# Editing a nanobody against a LuxR-type helix-turn-helix protein

The nanobody covered a mostly helical surface on an HTH luxR-type domain-containing protein from Streptosporangiaceae. That surface ran from a hydrophobic patch near the N-terminus, across a stretch rich in acidic residues and arginines, to the C-terminal tail of the chain shown.

Target sequence: MSFSEVVARSEVARSEVVRKELDIERAGLTDDELLLLAELAKGVTVDRVGRRLDVSGRTVRRRLRGICDRIGVATAIEAVAWAARRRLI

Starting nanobody (VHH): EVQLVESGGGLVQPGGSLRLSCAASGRTFSISTMGWFRQAPGQEREFVALISWSGSLTDYSDSAKGRFTISRDNAKNTVYLQMNSLKPEDTGVYFCAAERRGPGLKDYWGQGTQVTVSS

Here is the predicted structure of the unmutated complex.
Amino acid sequence: MSFSEVVARSEVARSEVVRKELDIERAGLTDDELLLLAELAKGVTVDRVGRRLDVSGRTVRRRLRGICDRIGVATAIEAVAWAARRRLI
Amino acid sequence: EVQLVESGGGLVQPGGSLRLSCAASGRTFSISTMGWFRQAPGQEREFVALISWSGSLTDYSDSAKGRFTISRDNAKNTVYLQMNSLKPEDTGVYFCAAERRGPGLKDYWGQGTQVTVSS
């Protein structure tokens, strides 16, 4: 049974509120999305990030656009700064 | 990958206190919601407490509220559970866990530390 499942079993209504607040803290980003930002923070190109994550540069750019939209910024640099300020990376 | 190692368990009399520690290694500790869980013999694992990455959000089971406090020290990569006013019903193996978010990702679980509350 997963972390989230054990928590949810203990108190359904409160678990939903806590889960929502935890999502807000991270803007709903997954661990893989945070890993992508951490790689970019090293100052490497999008294509190099793609090779390190075993995905195409186009996929990296698409994921970055989704991350930026989710957290309300316009550029990859702003997304990296946002995550670094929150010590997520 | 992350390894979680719990410590601080032991035998204590009812009304006593214990402080559990969970030492984490690896890069993902700083982005994880961390939690404490417990399991008595023959019972399912149950939630005790959780704390967000920043420490700004905590939550407790009804049985833990008012007696237990979760905290974290990110400089030491460590999560704590201060347990006060312990009762025999608190007896069990206490596990630390790190939640992972994303498709196909699995949570990290420690091996557990025994807490026994007995006269």
């Amino acid at each position: 049974m997963s972390f989230s499942e054990v928590v949810a079993r203990s108190e359904v209504a409160r678990s939903e509120v806590v889960r929502k607040e935890l999502d807000i803290e991270r803007a709903g980003l997954t661990d893989d999305e945070l890993l992508l930002l951490a790689e970019l923070a090293k100052g490497v190109t999008v294509d190099r990030v793609g090779r390190r994550l075993d995905v195409s540069g186009r996929t990296v750019r698409r994921r970055l656009r989704g991350i930026c939209d989710r957290i309300g910024v316009a550029t990859a640099i702003e997304a990296v700064a946002w995550a670094a300020r929150r010590r997520l990376i | 990958e992350v390894q979680l190692v719990e410590s601080g368990g032991g035998l204590v009399q009812p009304g006593g206190s214990l402080r559990l520690s969970c030492a984490a290694s690896g890069r993902t500790f700083s982005i994880s919601t961390m939690g404490w869980f417990r399991q008595a013999p023959g019972q399912e694992r149950e939630f005790v407490a959780l704390i967000s990455w920043s420490g700004s959000l905590t939550d407790y089971s009804d049985s833990a509220k008012g007696r237990f406090t979760i905290s974290r020290d990110n400089a030491k990569n460590t999560v704590y559970l201060q347990m006060n006013s312990l009762k025999p019903e608190d007896t069990g193996v206490y596990f630390c866990a790190a939640e992972r978010r994303g498709p196909g990702l699995k949570d990290y679980w420690g091996q557990g530390t025994q807490v026994t509350v007995s006269s």

Numbering is sequential along each chain and follows no antibody scheme. All structures and binding outcomes here were computed predictions, not measurements.

At the start, the binder's framework residues Phe37, Phe47 and Trp109 covered the patch formed by target Phe3, Val6 and Val7. CDR2 lay around target Glu25 and the tail, while CDR1 and CDR3 met near target Asp31. Each variant was made from, and compared with, the best design so far, called the parent.

## 1. T33P/S52R/L57R

Predicted affinity decreased with T33P/S52R/L57R. In the parent, Thr33 of CDR1 rested against target Phe3 and Leu22. In CDR2, Ser52 hydrogen-bonded to target Glu25, and Leu57 touched target Glu21 and Leu22. The variant could not be placed reliably, so backbone strain from proline and crowding by the arginines are only possibilities.

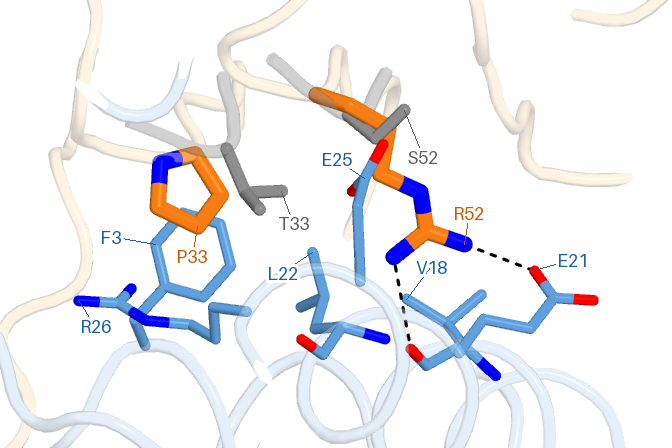
S52R and T33P near target Phe3, Leu22 and Glu25, with old side chains gray, new ones orange and target residues blue. Only one of the repeated predictions is pictured each time, with dashes for its possible hydrogen bonds; the discussion ignores those that don't recur across predictions.

## 2. W53L/L57D/R101L

W53L/L57D/R101L lowered predicted affinity. CDR2's Trp53 had leaned on the target's tail, while CDR3's Arg101 had formed a salt bridge with target Asp23. Leucine cannot supply that bridge, and aspartate at binder position 57 would sit near the target's acidic Glu21. Either could have hurt, but no trustworthy pose emerged.

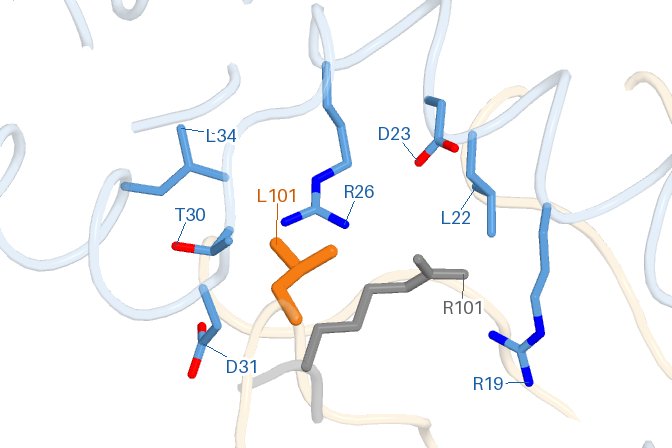
R101L beside target Asp23, Arg26 and Asp31.

## 3. S56M/R100M

The pair S56M/R100M also decreased predicted affinity. Ser56 in CDR2 had hydrogen-bonded to target Glu25, and Arg100 in CDR3 had paired with target Asp31. Methionine is plausibly a poor partner for either carboxylate, though the variant's placement was too uncertain to confirm this.

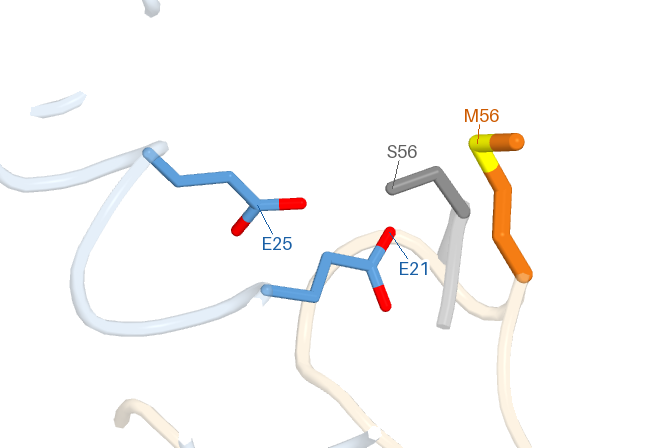
S56M with target Glu21 and Glu25.

## 4. S52T/G102D/D107S

With S52T/G102D/D107S, predicted affinity fell. Threonine added a branch at binder position 52, beside target Glu25. In CDR3, Gly102 had only grazed target Thr30, while Asp107 had touched target Phe3 and bonded to its backbone. The new contacts were unresolved, and no single edit could be blamed.

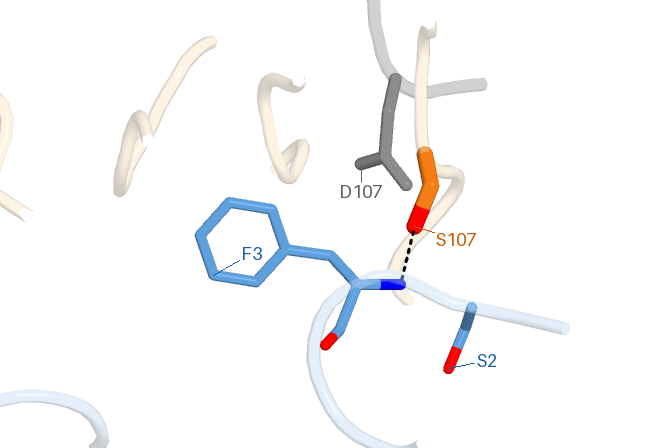
D107S next to target Ser2 and Phe3.

## 5. I31Y/L57I

I31Y/L57I increased predicted affinity and became the parent. Tyr31 in CDR1 kept isoleucine's contacts with target Asp31, Leu34 and Leu88, along with its backbone hydrogen bond to target Arg26. Binder Ile57 still lay against target Glu21 and Leu22 and now reached Glu25. A closer fit seems likely, but either edit could have provided it.

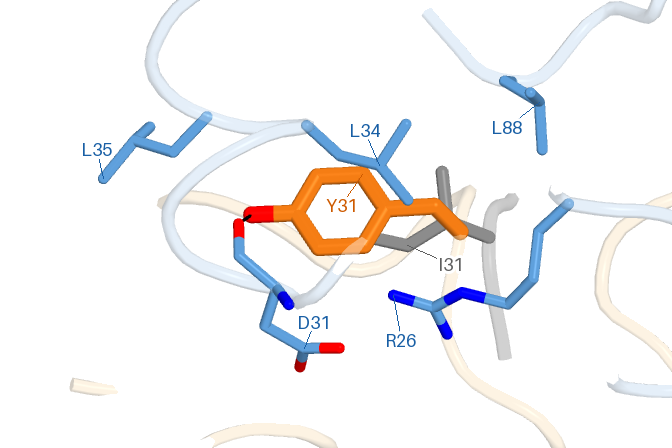
I31Y among target Arg26, Asp31, Leu34 and Leu88.

## 6. S54R

Predicted affinity rose with S54R alone, and the edit was kept. Ser54 in CDR2 had hydrogen-bonded to target Glu25. The longer arginine lay along target Glu25 and Arg87 and bonded to the backbone of Arg86 and Arg87. Binder Tyr31 also gained a bond to the backbone of target Leu88. This hold on the tail apparently outweighed losses elsewhere, including binder Arg100's salt bridge to target Asp31.

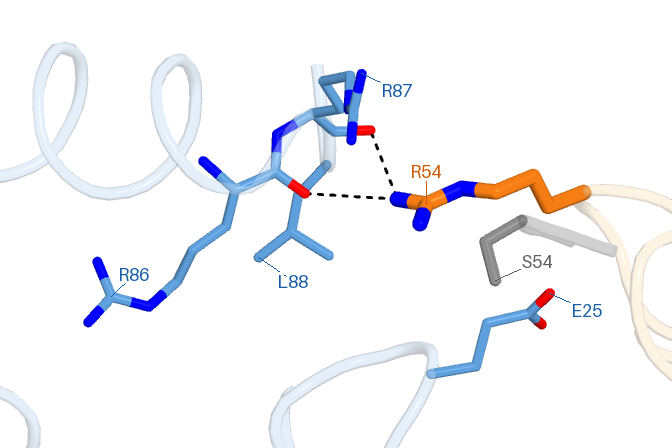
S54R with target Glu25, Arg86, Arg87 and Leu88.

## 7. R54E/D59L/D107F

A large decrease in predicted affinity followed R54E/D59L/D107F. No dependable pose was found, but the old contacts suggest reasons. At binder position 54, glutamate would face target Glu25 with like charge. Leu59 in CDR2 could not keep the salt bridge to target Arg14, and the binder's Phe107 side chain could not hydrogen-bond to the backbone of target Phe3.

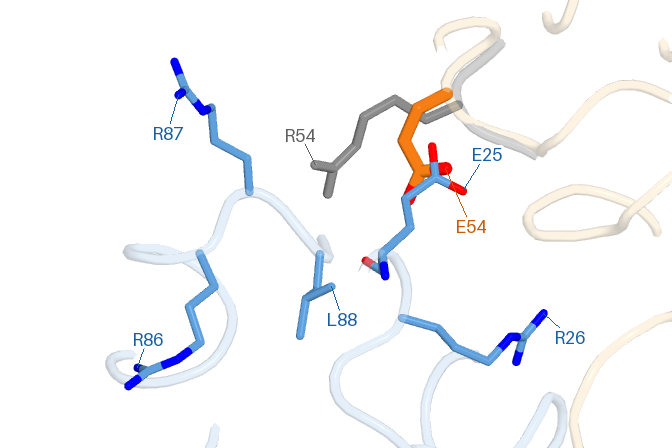
R54E overlaid on the parent's pose, near target Glu25, Arg86 and Arg87.

## 8. W53Y/S56K/D107S

W53Y/S56K/D107S raised predicted affinity, and all three edits were carried forward. Where binder Trp53 had touched only target Leu88, tyrosine also met Glu25, Arg26 and Leu34 and bonded to the Leu88 backbone. Binder Lys56 gave up serine's bond to target Glu25. Binder Ser107 kept the bond to target Phe3's backbone and touched Ser2. Tyrosine's broader fit is an attractive explanation, although this variant did not isolate it.

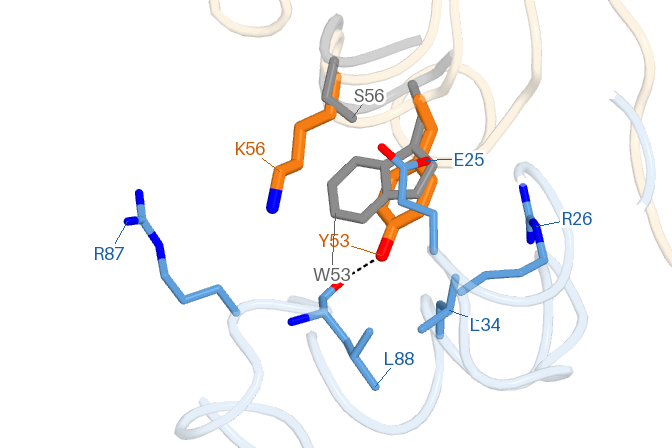
W53Y and S56K near target Glu25, Arg26, Leu34 and Leu88.

## 9. S32A/R100G/R101Y

Predicted affinity dropped sharply with S32A/R100G/R101Y. Ala32 in CDR1 lost serine's hydrogen bond to target Asp31, and binder Gly100 lost the salt bridge arginine had by now formed with target Asp32. Binder Tyr101 retained the backbone bonds to target Asp31 but replaced the Asp23 salt bridge with a hydrogen bond. Its new contacts with target Leu29 and Thr30 apparently could not offset the poorer pairing with these acids.

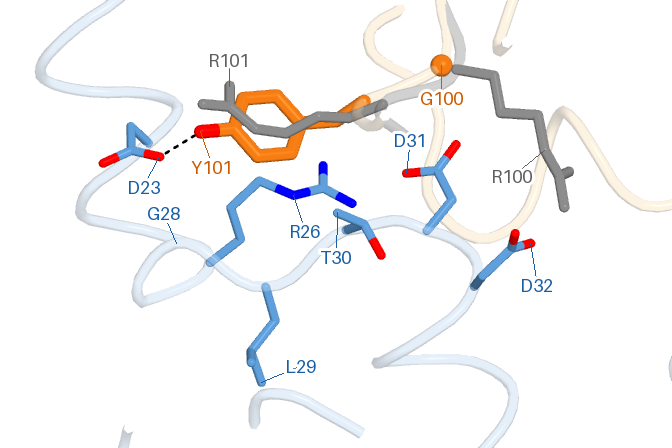
R101Y and R100G with target Asp23, Arg26, Asp31 and Asp32.

## 10. L50Y/S52M/L105R

L50Y/S52M/L105R greatly decreased predicted affinity. Leu50 of CDR2 had nestled among target Phe3, Val7 and Val18, where tyrosine may be too bulky. Binder Met52 lacked the hydroxyl that had bonded to target Glu25, while CDR3's Leu105 had hardly reached the target. With no credible pose for the variant, the cause stayed open.

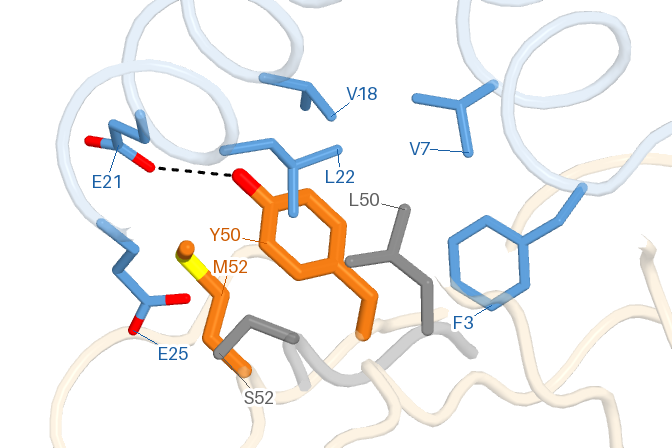
L50Y and S52M beside target Phe3, Val7, Val18 and Glu25.

## 11. Y53W/R54S

Restoring two starting residues through Y53W/R54S cut predicted affinity steeply. The parent's Tyr53 and Arg54 had both touched target Glu25 and hydrogen-bonded to the backbone of the tail. Losing that link between helix and tail may explain the result, though the new arrangement could not be established.

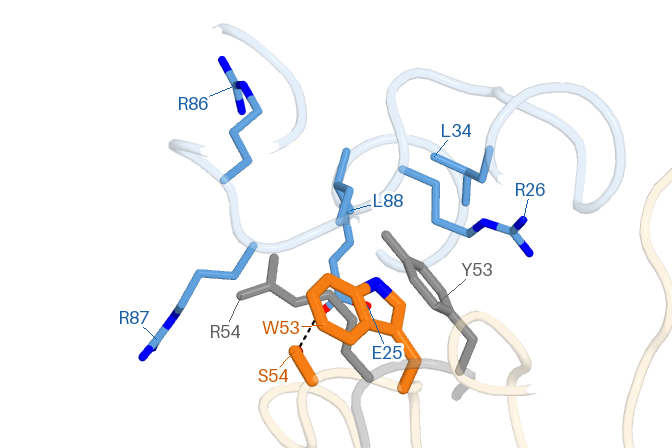
Y53W and R54S near target Glu25, Arg86, Arg87 and Leu88.

## 12. F29I/D59M/P103Q

Predicted affinity increased with F29I/D59M/P103Q, making it the new parent. Binder Met59 gave up aspartate's salt bridge to target Arg14 but lay against Glu11, Arg14 and Val18, perhaps fitting the hydrocarbon parts of those side chains. Positions 29 in CDR1 and 103 in CDR3 made no consistent target contact before or after. They could still have altered loop shape, and binder Thr28 newly touched target Leu35.

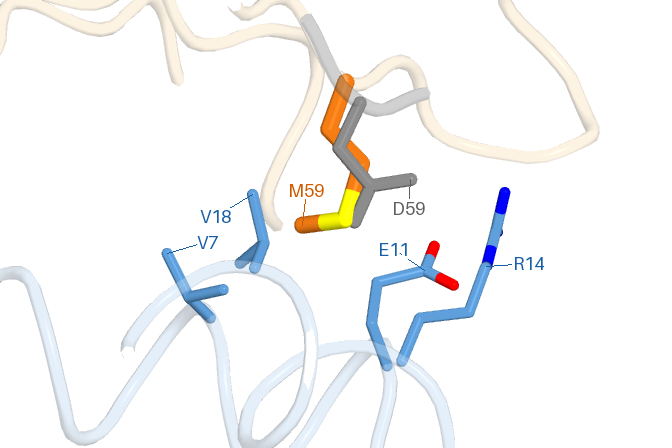
D59M among target Val7, Glu11, Arg14 and Val18.

## 13. Y53D

On its own, Y53D produced a large decrease in predicted affinity. The binder lost the ring's contacts with target Glu25, Arg26 and Leu34, as well as the bond to the Leu88 backbone. Aspartate instead put negative charge beside target Glu25, which also lost its bond from binder Ser52. Lost packing and repulsion probably both contributed.

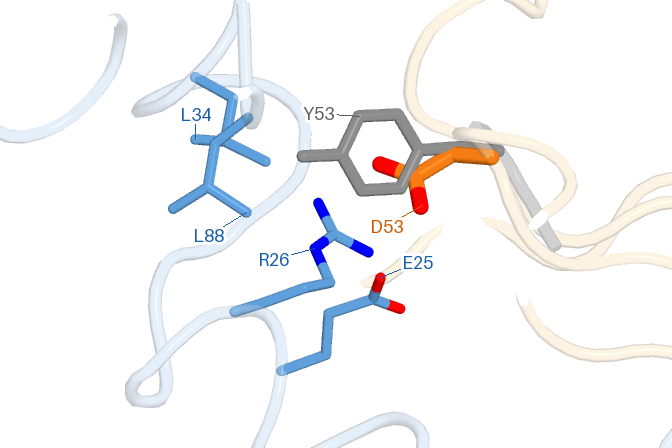
Y53D with target Glu25, Arg26, Leu34 and Leu88.

## 14. Y53W/R54S/S107D

Y53W/R54S/S107D reduced predicted affinity. Binder Trp53 and Ser54 both hydrogen-bonded to target Glu25, but neither bonded to the tail's backbone, although binder Tyr31 regained such a bond. Binder Asp107 kept the bond to target Phe3's backbone. This suggests that bonds to Glu25 were no substitute for CDR2's hold on the tail.

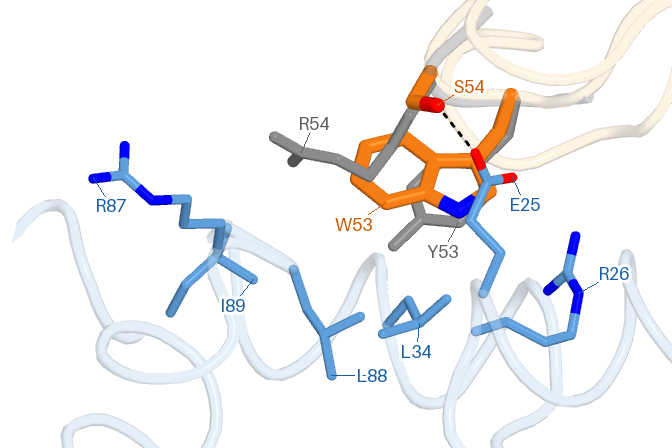
Y53W and R54S beside target Glu25, Leu34, Arg87 and Leu88.

## 15. R54I/I57V/R101Q

Predicted affinity went down with R54I/I57V/R101Q. Binder Ile54 touched target Glu25 but no longer reached Arg87, whereas binder Val57 kept the same partners as isoleucine. Binder Gln101 preserved the backbone bonds to target Asp31 and added one to Asp32, but lost the Asp23 salt bridge. Removal of one or both arginines seems the likeliest cause.

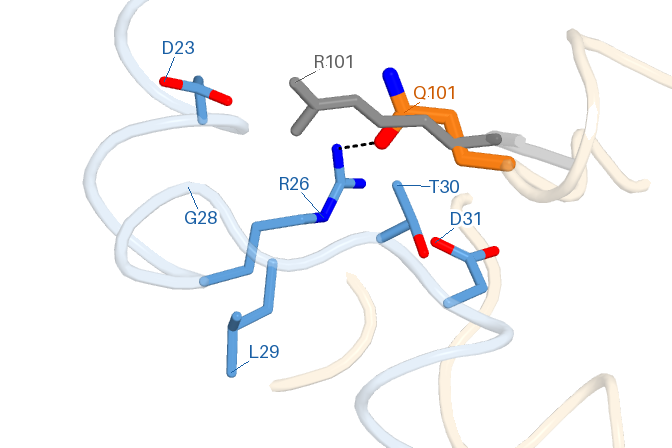
R101Q near target Asp23, Arg26, Thr30 and Asp31.

## 16. S32G

The single edit S32G decreased predicted affinity markedly. Binder Ser32 had hydrogen-bonded to target Asp31, which glycine scarcely touched, and binder Tyr53 also lost contact with target Glu25. The missing hydroxyl probably mattered, consistent with alanine's presence here in variant 9, though glycine may also have loosened CDR1.

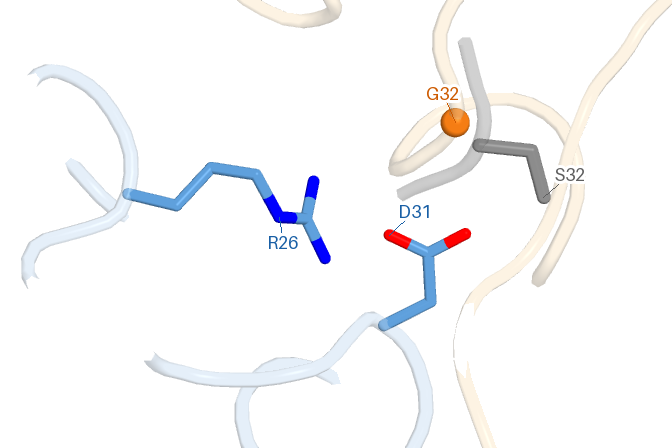
S32G with target Arg26 and Asp31.

## 17. E99K

Reversing a charge with E99K brought a steep fall in predicted affinity. Glu99 in CDR3 had hydrogen-bonded to both the side chain and backbone of target Ser4. Lysine still touched target Phe3 but made neither bond. The start of a helix exposes backbone NH groups, so this site likely favors an acceptor such as carboxylate.

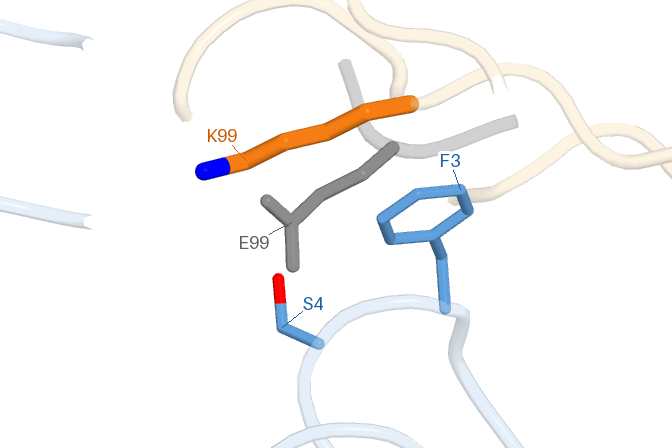
E99K beside target Phe3 and Ser4.

## 18. M34L

Predicted affinity was essentially unchanged by M34L, and the parent was retained. At this CDR1 position, methionine and leucine each only brushed target Phe3, which may explain why a conservative hydrophobic swap mattered so little.

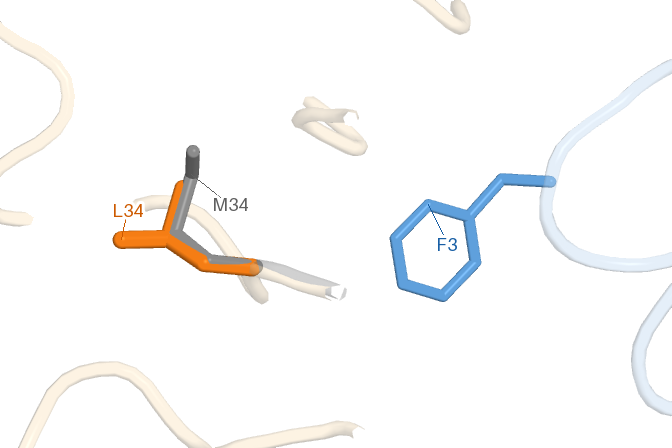
M34L near target Phe3.

## 19. Y53W/R54G/M59D

Y53W/R54G/M59D lowered predicted affinity substantially. Binder Trp53 touched target Glu25, Leu34 and Leu88 without tyrosine's backbone bond, and binder Gly54 made almost no contact. Binder Asp59 recovered the salt bridge to target Arg14, but the neighboring binder Tyr60 lost its backbone bond to that residue. As in the other variants that restored tryptophan, a weaker hold on the tail is a plausible cause.

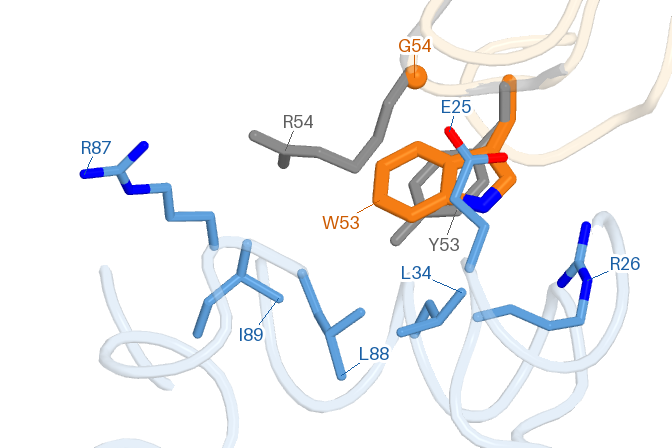
Y53W and R54G with target Glu25, Leu34, Arg87 and Leu88.

## The best design and what the target wants

Variant 12 was the best overall, with far higher predicted affinity than the start. It carried F29I/I31Y/W53Y/S54R/S56K/L57I/D59M/P103Q/D107S.

Final sequence: EVQLVESGGGLVQPGGSLRLSCAASGRTISYSTMGWFRQAPGQEREFVALISYRGKITMYSDSAKGRFTISRDNAKNTVYLQMNSLKPEDTGVYFCAAERRGQGLKSYWGQGTQVTVSS

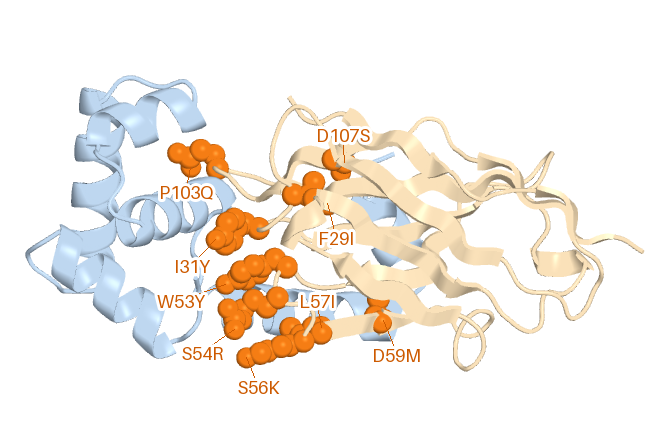
The whole final complex, with the target pale blue, the binder pale orange and side chains that differ from the start as orange spheres.

The predictions favored a CDR2 that spanned target Glu25 and the tail, with tyrosine at binder position 53 and arginine at 54 combining close packing with hydrogen bonds to the target's backbone. They also favored a small hydroxyl at binder position 32 for target Asp31, and a carboxylate at binder position 99 for target Ser4. Single edits supported each of these choices.

Evidence from combined edits was less direct. It favored keeping binder Arg100 and Arg101 opposite target Asp32 and Asp23, and the small binder Ser52 beside target Glu25. On the binder, an aromatic residue at 31, a branched hydrophobic one at 57 and methionine at 59 all accompanied predicted gains. The framework aromatics Phe37, Phe47 and Trp109 still covered the target's hydrophobic patch in the final design, but were never edited.

The predictions argued against acidic residues at binder positions 53 and 54, lysine at 99, and removing the polar partners of the target's aspartates. More tentatively, they also disfavored extra bulk at binder positions 50 and 52.